# Nanobody variants against a Pseudomonas STAS-like protein

The target is a STAS-like domain-containing protein from Pseudomonas. Its site spans strands that carry both hydrophobic and charged side chains, together with neighbouring loops and helices.

Target sequence: MSIHIIRLADYTKFPSLRYKADGPSSGEQFRDDHIVPALNLHYQIIIDLNGVPGYPTSWIEEAFGGLVRVNKFKVNDLRARLLLDVADRLQEAEIWLHIEGADGDGSK

Starting nanobody (VHH): QLQLVESGGGLVQAGGSMRLSCAASRNIATYTLGWHRQAPGKQRELVAKIIGTYTRYADSVKGRFTISRDNTKNTVYLQMNSLKVEDTAVYYCAAEKNGGTRQYWGQGTQVTVSS

Folding the sequences together gives this model.
Amino acid sequence: MSIHIIRLADYTKFPSLRYKADGPSSGEQFRDDHIVPALNLHYQIIIDLNGVPGYPTSWIEEAFGGLVRVNKFKVNDLRARLLLDVADRLQEAEIWLHIEGADGDGSK
Amino acid sequence: QLQLVESGGGLVQAGGSMRLSCAASRNIATYTLGWHRQAPGKQRELVAKIIGTYTRYADSVKGRFTISRDNTKNTVYLQMNSLKVEDTAVYYCAAEKNGGTRQYWGQGTQVTVSS
């Protein structure tokens, strides 16, 4: 069975802003338009974060931490369902720290 | 602890093929697995990785190398075709859990491609 893949570079080369209201290519927009719908349709997804020059901390926290804080996904469900393809292992770890820290109770 | 042991390396002529194996000491179904290589005097580089059924390759090996795994044997493979002298390196198997920070590494297996 093939895994469903979302490629960040297909949607923007310059992820930069936190909220939709701030401008195009926001973390909020990527989360709401791509990540959440894919999680609702597929048990497991891969987010390919390669192919862009970088993404700010605020973008990352909104796109991934927002899954827990805004959309109320449980952290343990995301560990099983959300897979990341990131070149830098430290950056992958940072993303998971944002996910884990997003609602303060660390939904297990 | 997850332990990884590579095998299958050796000497091969340019244009030839070789298959590397990496045996894991426990179930790997939920791990991201990869092959890296390090040539003398160079930085270690990713060659291929596999996440579930999704694969990613370094541009230099795309179309020539194939990563695969057999979860029933706790083994990951690297099939290397159309080998070139620049593929000469020590090849390392690596594993990590989703959401974890620890990487596990094998000791490496030498691949030497002669012209």

Numbering runs sequentially along each chain and follows no antibody scheme. At the start, the binder's CDR2 loop meets the target's strands around Ile46, Leu83 and Asp85, while CDR3 reaches the target's helical Arg79 and Arg89.

All structures and shifts in binding are computed predictions, unconfirmed by measurement. Each design makes one change to the incumbent, the best design so far.

## Asparagine 98 to phenylalanine

Against the incumbent, asparagine 98 to phenylalanine likely loses on binding by a wide margin. In CDR3, Asn98 hydrogen-bonds to the backbone of target Arg79 and Leu82 and rests against Leu83. A phenyl ring cannot make those bonds, but the variant has no reliably modelled pose, so the cause is uncertain.

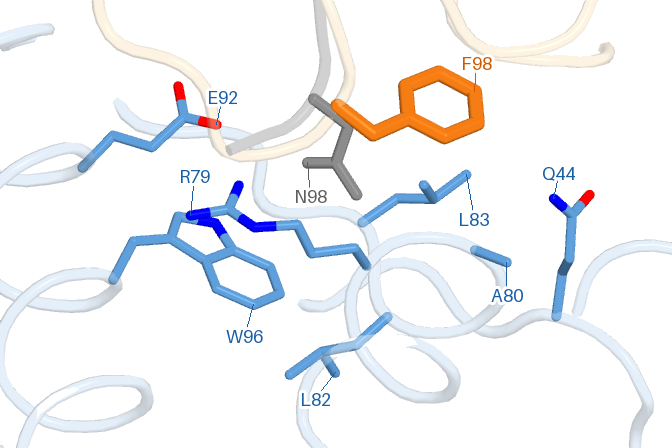
Asparagine 98 (gray) to phenylalanine (orange), with target residues including Arg79, Leu82 and Leu83 in blue. These views use one predicted model apiece and draw its polar contacts as dashes; only those that persist from model to model count as bonds in the text.

## Arginine 56 to tyrosine

For the arginine 56 to tyrosine variant, the predicted strength of binding shrinks sharply. Arg56 in CDR2 forms salt bridges with target Asp48 and Asp85 and touches Asn50, despite the nearby positive charge of target Arg7. The variant cannot be placed with confidence, plausibly because neutral tyrosine leaves those aspartates without this charged partner.

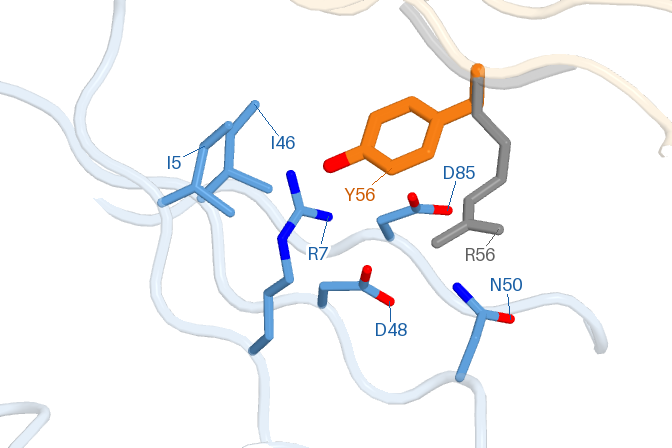
Arginine 56 to tyrosine, overlaid on the earlier design's pose, near target Arg7, Asp48 and Asp85.

## Glycine 99 to phenylalanine

Should glycine 99 be changed to phenylalanine, recognition of the target is predicted to deteriorate. Gly99 in CDR3 only grazes target Arg79, Trp96 and Glu100. A ring could in principle add contact, but no dependable complex emerges. The loop may need glycine's small size or backbone freedom.

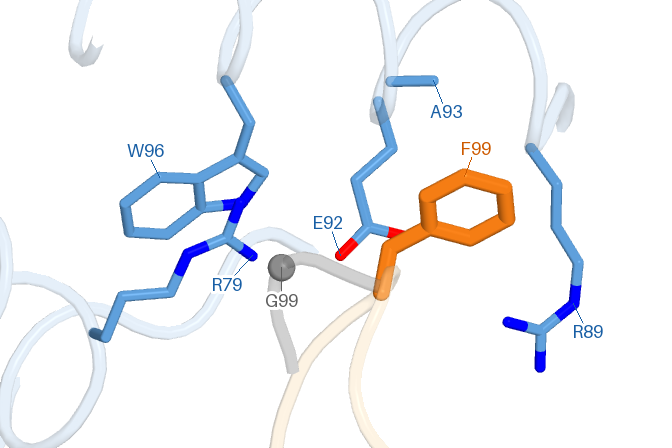
Glycine 99 to phenylalanine, with target Arg79, Glu92 and Trp96.

## Glycine 99 to arginine

Against the incumbent, glycine 99 to arginine likely loses heavily on binding. Glycine's light contacts give way to an uncertain pose. Bulk may again be the trouble, perhaps compounded by a positive charge near target Arg79.

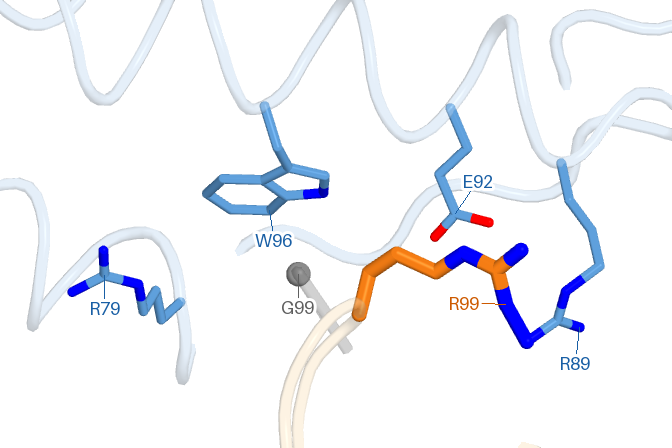
Glycine 99 to arginine, with target Arg79, Arg89, Glu92 and Trp96.

## Glutamate 96 to isoleucine

For the glutamate 96 to isoleucine variant, the predicted strength of binding persists at about the same level. Glu96 in CDR3 lies against target Arg89 in a salt bridge, but also sits near the like-charged target Glu92. Isoleucine hardly reaches Arg89, and binder Asn98 loses its hydrogen bonds to the target backbone. Relief of repulsion may offset these losses. The starting design remains the incumbent.

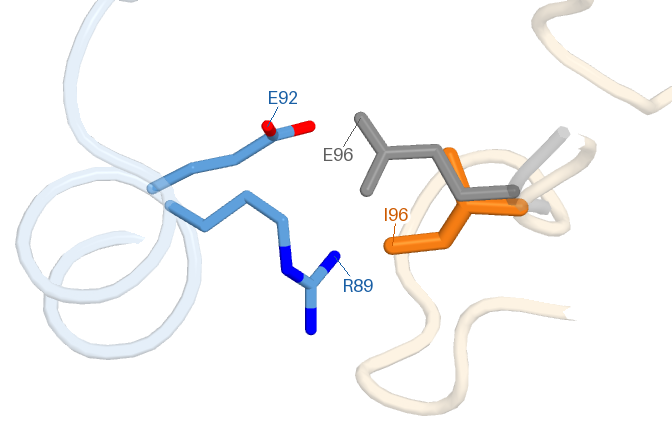
Glutamate 96 to isoleucine, beside target Arg89 and Glu92.

## Glycine 52 to valine

Should glycine 52 be changed to valine, recognition of the target is predicted to improve. Gly52 in CDR2 makes no lasting contact, whereas valine nestles against target Ile3. Its compact, branched side chain probably buries additional hydrophobic surface without crowding the loop. This design becomes the incumbent.

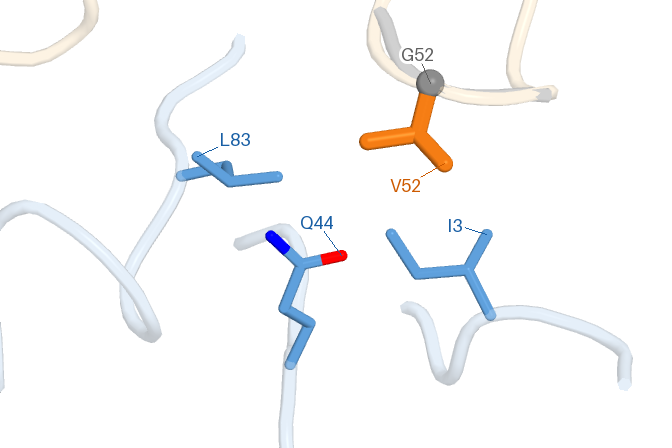
Glycine 52 to valine, with target Ile3, Gln44 and Leu83.

## Valine 52 to tryptophan

Against the incumbent, valine 52 to tryptophan likely loses a great deal on binding. Valine has a defined contact with target Ile3, but the tryptophan variant finds no convincing placement. The indole may be too large for the space, and Val52 stays.

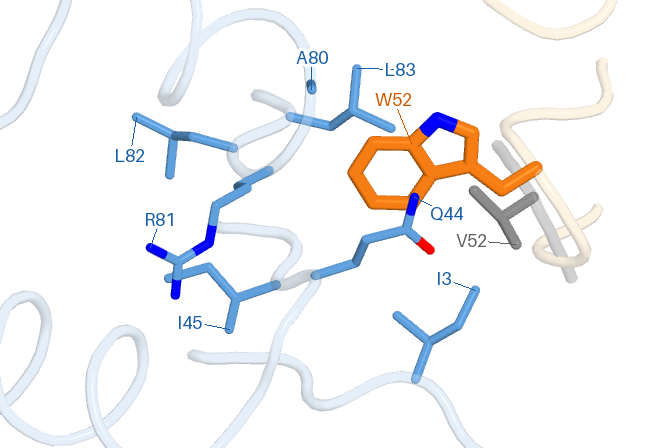
Valine 52 to tryptophan, with target Ile3, Gln44 and Leu83.

## Arginine 56 to lysine

For the arginine 56 to lysine variant, the computed strength of binding shrinks greatly. Lysine keeps the salt bridges to target Asp48 and Asp85 but no longer packs against Asp85, and binder Tyr54 loses its hydrogen bond to that aspartate. Charge alone therefore seems insufficient. Arginine's flat guanidinium group may organise this polar cluster in a way that lysine's amine cannot.

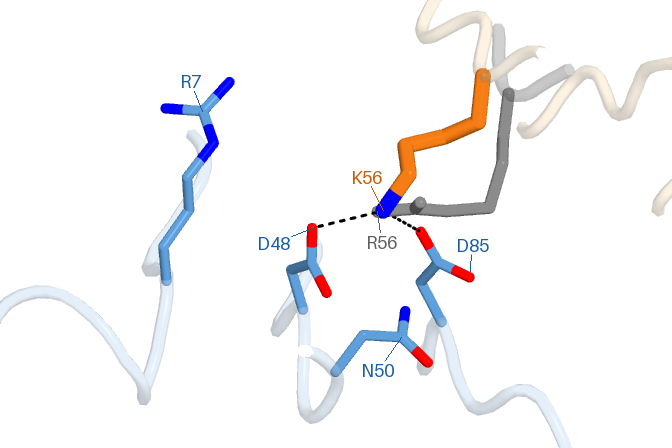
Arginine 56 to lysine, with target Arg7, Asp48, Asn50 and Asp85.

## Glycine 99 to methionine

Should glycine 99 be changed to methionine, recognition of the target is expected to deteriorate. Methionine turns a glancing approach to target Trp96 into real packing, but binder Asn98 loses its hydrogen bond to the backbone of target Arg79. Even a flexible side chain here appears to cost the loop more than the new contact repays.

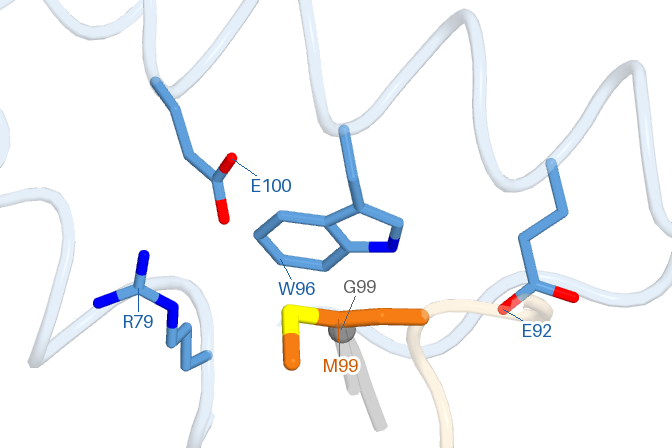
Glycine 99 to methionine, with target Arg79, Trp96 and Glu100.

## Valine 52 to phenylalanine

Against the incumbent, valine 52 to phenylalanine likely loses badly on binding. Valine's contact with target Ile3 has no trustworthy counterpart, because the variant's pose is unresolved. As with tryptophan, the result suggests that size and shape matter here as well as hydrophobicity.

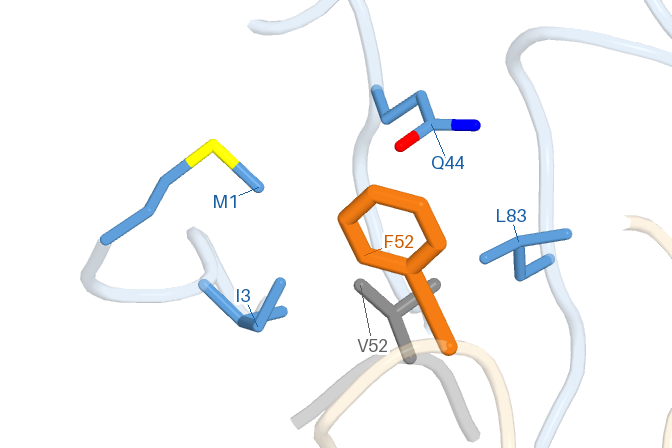
Valine 52 to phenylalanine, with target Met1, Ile3, Gln44 and Leu83.

## Arginine 56 to alanine

For the arginine 56 to alanine variant, the modelled strength of binding shrinks steeply. Alanine has neither the reach nor the charge to bridge to target Asp48 and Asp85, and the complex is poorly defined. It also removes the positive charge near target Arg7, but any relief is apparently outweighed.

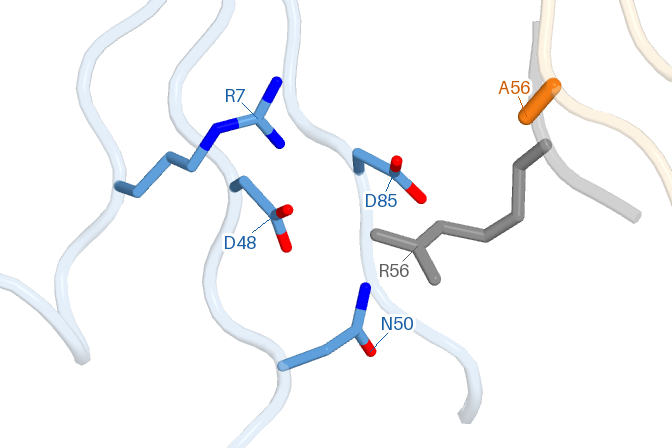
Arginine 56 to alanine, with target Arg7, Asp48 and Asp85.

## Isoleucine 51 to valine

Should isoleucine 51 be changed to valine, recognition of the target is predicted to deteriorate severely. Ile51 in CDR2 presses against target Ile46, Leu83 and Asp85. Valine is only one carbon smaller, yet the variant has no reliable docking arrangement, which suggests that this patch needs to be filled closely. The incumbent still carries Val52 as its only change.

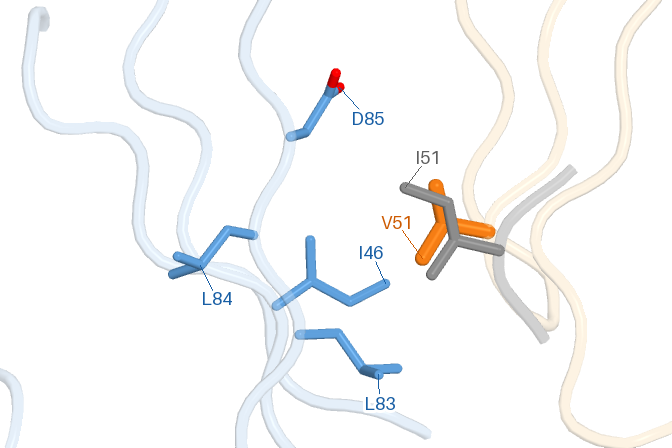
Isoleucine 51 to valine, with target Ile46, Leu83 and Asp85.

## Asparagine 98 to phenylalanine, repeated

Against the incumbent, asparagine 98 to phenylalanine likely wins on binding by a wide margin. Phe98 gives up asparagine's hydrogen bonds to the backbone of target Arg79 and Leu82 but keeps contact with the hydrophobic Leu83. Meanwhile, the backbone of binder Gly99 gains a hydrogen bond to target Arg79, and binder Thr101 settles against target Ala93, suggesting that CDR3 seats itself differently.

The same change fares far worse in the starting design, which differs only in having Gly52. Its effect thus seems to depend on context, though the contacts do not show how. The design with Val52 and Phe98 becomes the incumbent.

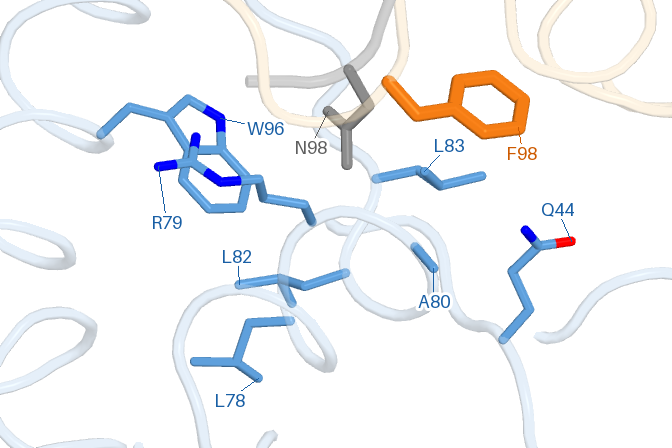
Asparagine 98 to phenylalanine, with target Arg79, Leu82, Leu83 and Trp96.

## Glycine 100 to tyrosine

For the glycine 100 to tyrosine variant, the predicted strength of binding grows. Gly100 in CDR3 merely brushes target Glu92. Tyrosine both lies against target Arg79 and hydrogen-bonds to it, while binder Thr101 gains contact with target Glu92. A flat ring with a polar tip plausibly suits the arginine's long, planar-ended side chain. Tyr100 joins the incumbent.

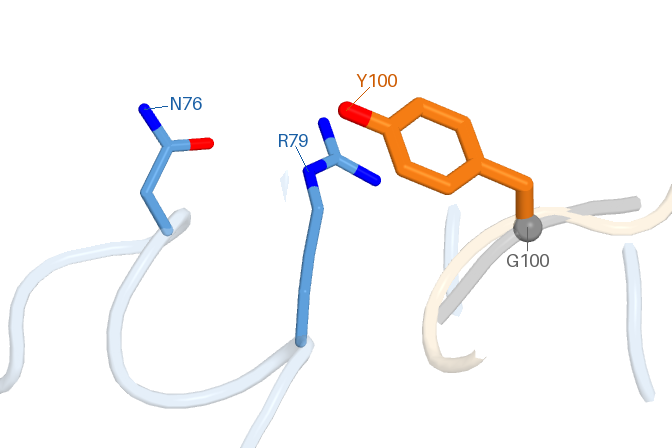
Glycine 100 to tyrosine, beside target Asn76 and Arg79.

## Tyrosine 54 to aspartate

Should tyrosine 54 be changed to aspartate, recognition of the target is expected to deteriorate drastically. Tyr54 in CDR2 covers target Ile5, Ile46 and Asp85 and hydrogen-bonds to Asp85. The variant's placement is uncertain, but aspartate would remove the ring and bring negative charge toward an acidic patch, and either could explain the loss.

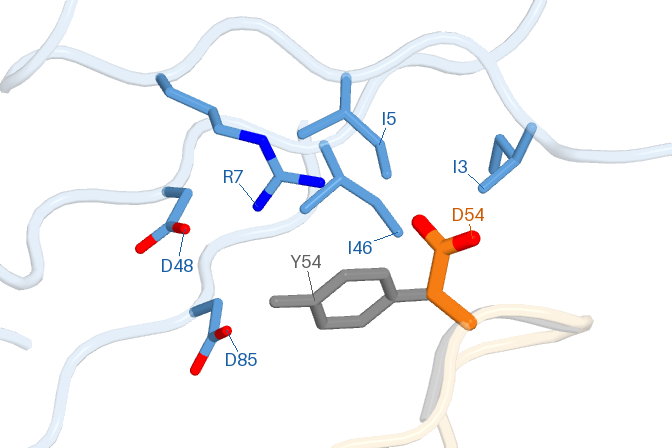
Tyrosine 54 to aspartate, overlaid on the earlier design's pose, near target Ile5, Ile46, Asp48 and Asp85.

## Tyrosine 100 to tryptophan

Against the incumbent, tyrosine 100 to tryptophan likely ties on binding. Tryptophan still leans on target Arg79 but lacks tyrosine's hydrogen bond. Aromatic packing may supply most of the benefit, or the larger ring may make up for the missing bond. Tyr100 stays.

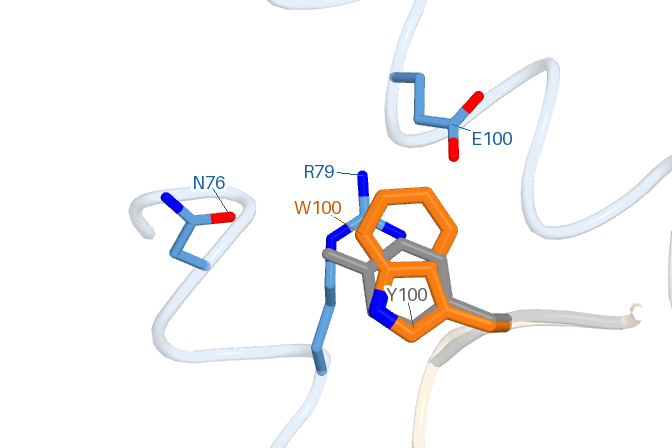
Tyrosine 100 to tryptophan, with target Asn76, Arg79 and Glu100.

## Valine 52 to tryptophan, repeated

For the valine 52 to tryptophan variant, the predicted strength of binding again shrinks sharply. This time the complex is defined, and tryptophan keeps valine's contact with target Ile3 while also reaching Gln44. These contacts do not explain the loss, although strain from accommodating the large ring is possible.

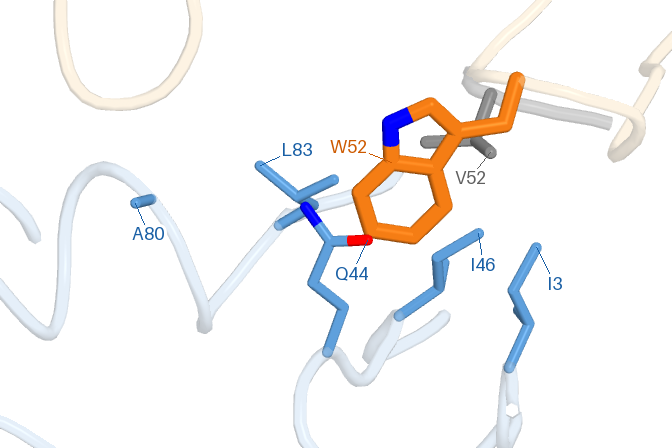
Valine 52 to tryptophan, with target Ile3, Gln44, Ile46 and Leu83.

## The resulting design

The best design overall combines glycine 52 to valine, asparagine 98 to phenylalanine and glycine 100 to tyrosine. It is predicted to bind far better than the start, with a confidently modelled interface.

Final sequence: QLQLVESGGGLVQAGGSMRLSCAASRNIATYTLGWHRQAPGKQRELVAKIIVTYTRYADSVKGRFTISRDNTKNTVYLQMNSLKVEDTAVYYCAAEKFGYTRQYWGQGTQVTVSS

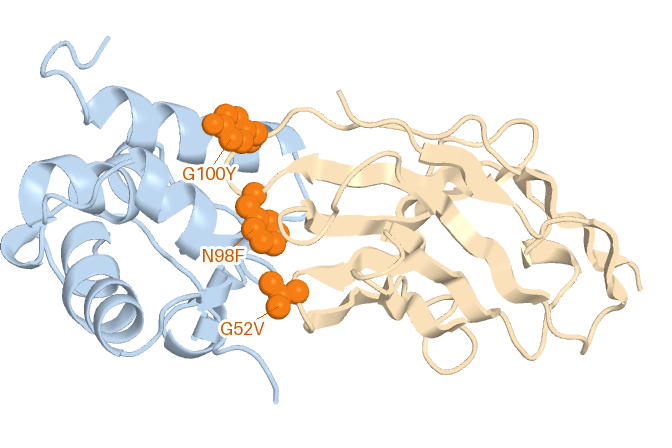
The whole final complex, with the target pale blue, the binder pale orange and the changed side chains Val52, Phe98 and Tyr100 as orange spheres.

## What this target wants from a binder

At the target's strands, the predictions favor a closely fitted CDR2. Binder Ile51 supplies a full-length branched side chain for target Ile46 and Leu83, and binder Tyr54 supplies a ring for target Ile5 and Ile46 and a hydrogen bond to Asp85. Binder Arg56 pairs with target Asp48 and Asp85, joined at Asp85 by binder Lys49, which is not varied here. Position 52 does best with a small hydrophobic side chain against target Ile3.

Toward the helices, the predictions favor a CDR3 with phenylalanine at 98 against target Leu83, provided Val52 is present, then glycine at 99, and tyrosine or tryptophan at 100 against target Arg79. Binder Thr101 and Gln103, also unvaried, extend the interface over target Arg89, Glu92 and Ala93. Binder position 96 accepted isoleucine as readily as glutamate in the starting design.

The predictions argue against aromatic bulk at binder position 52, large side chains at 99, shortening Ile51, putting aspartate at 54, and replacing Arg56, even with lysine.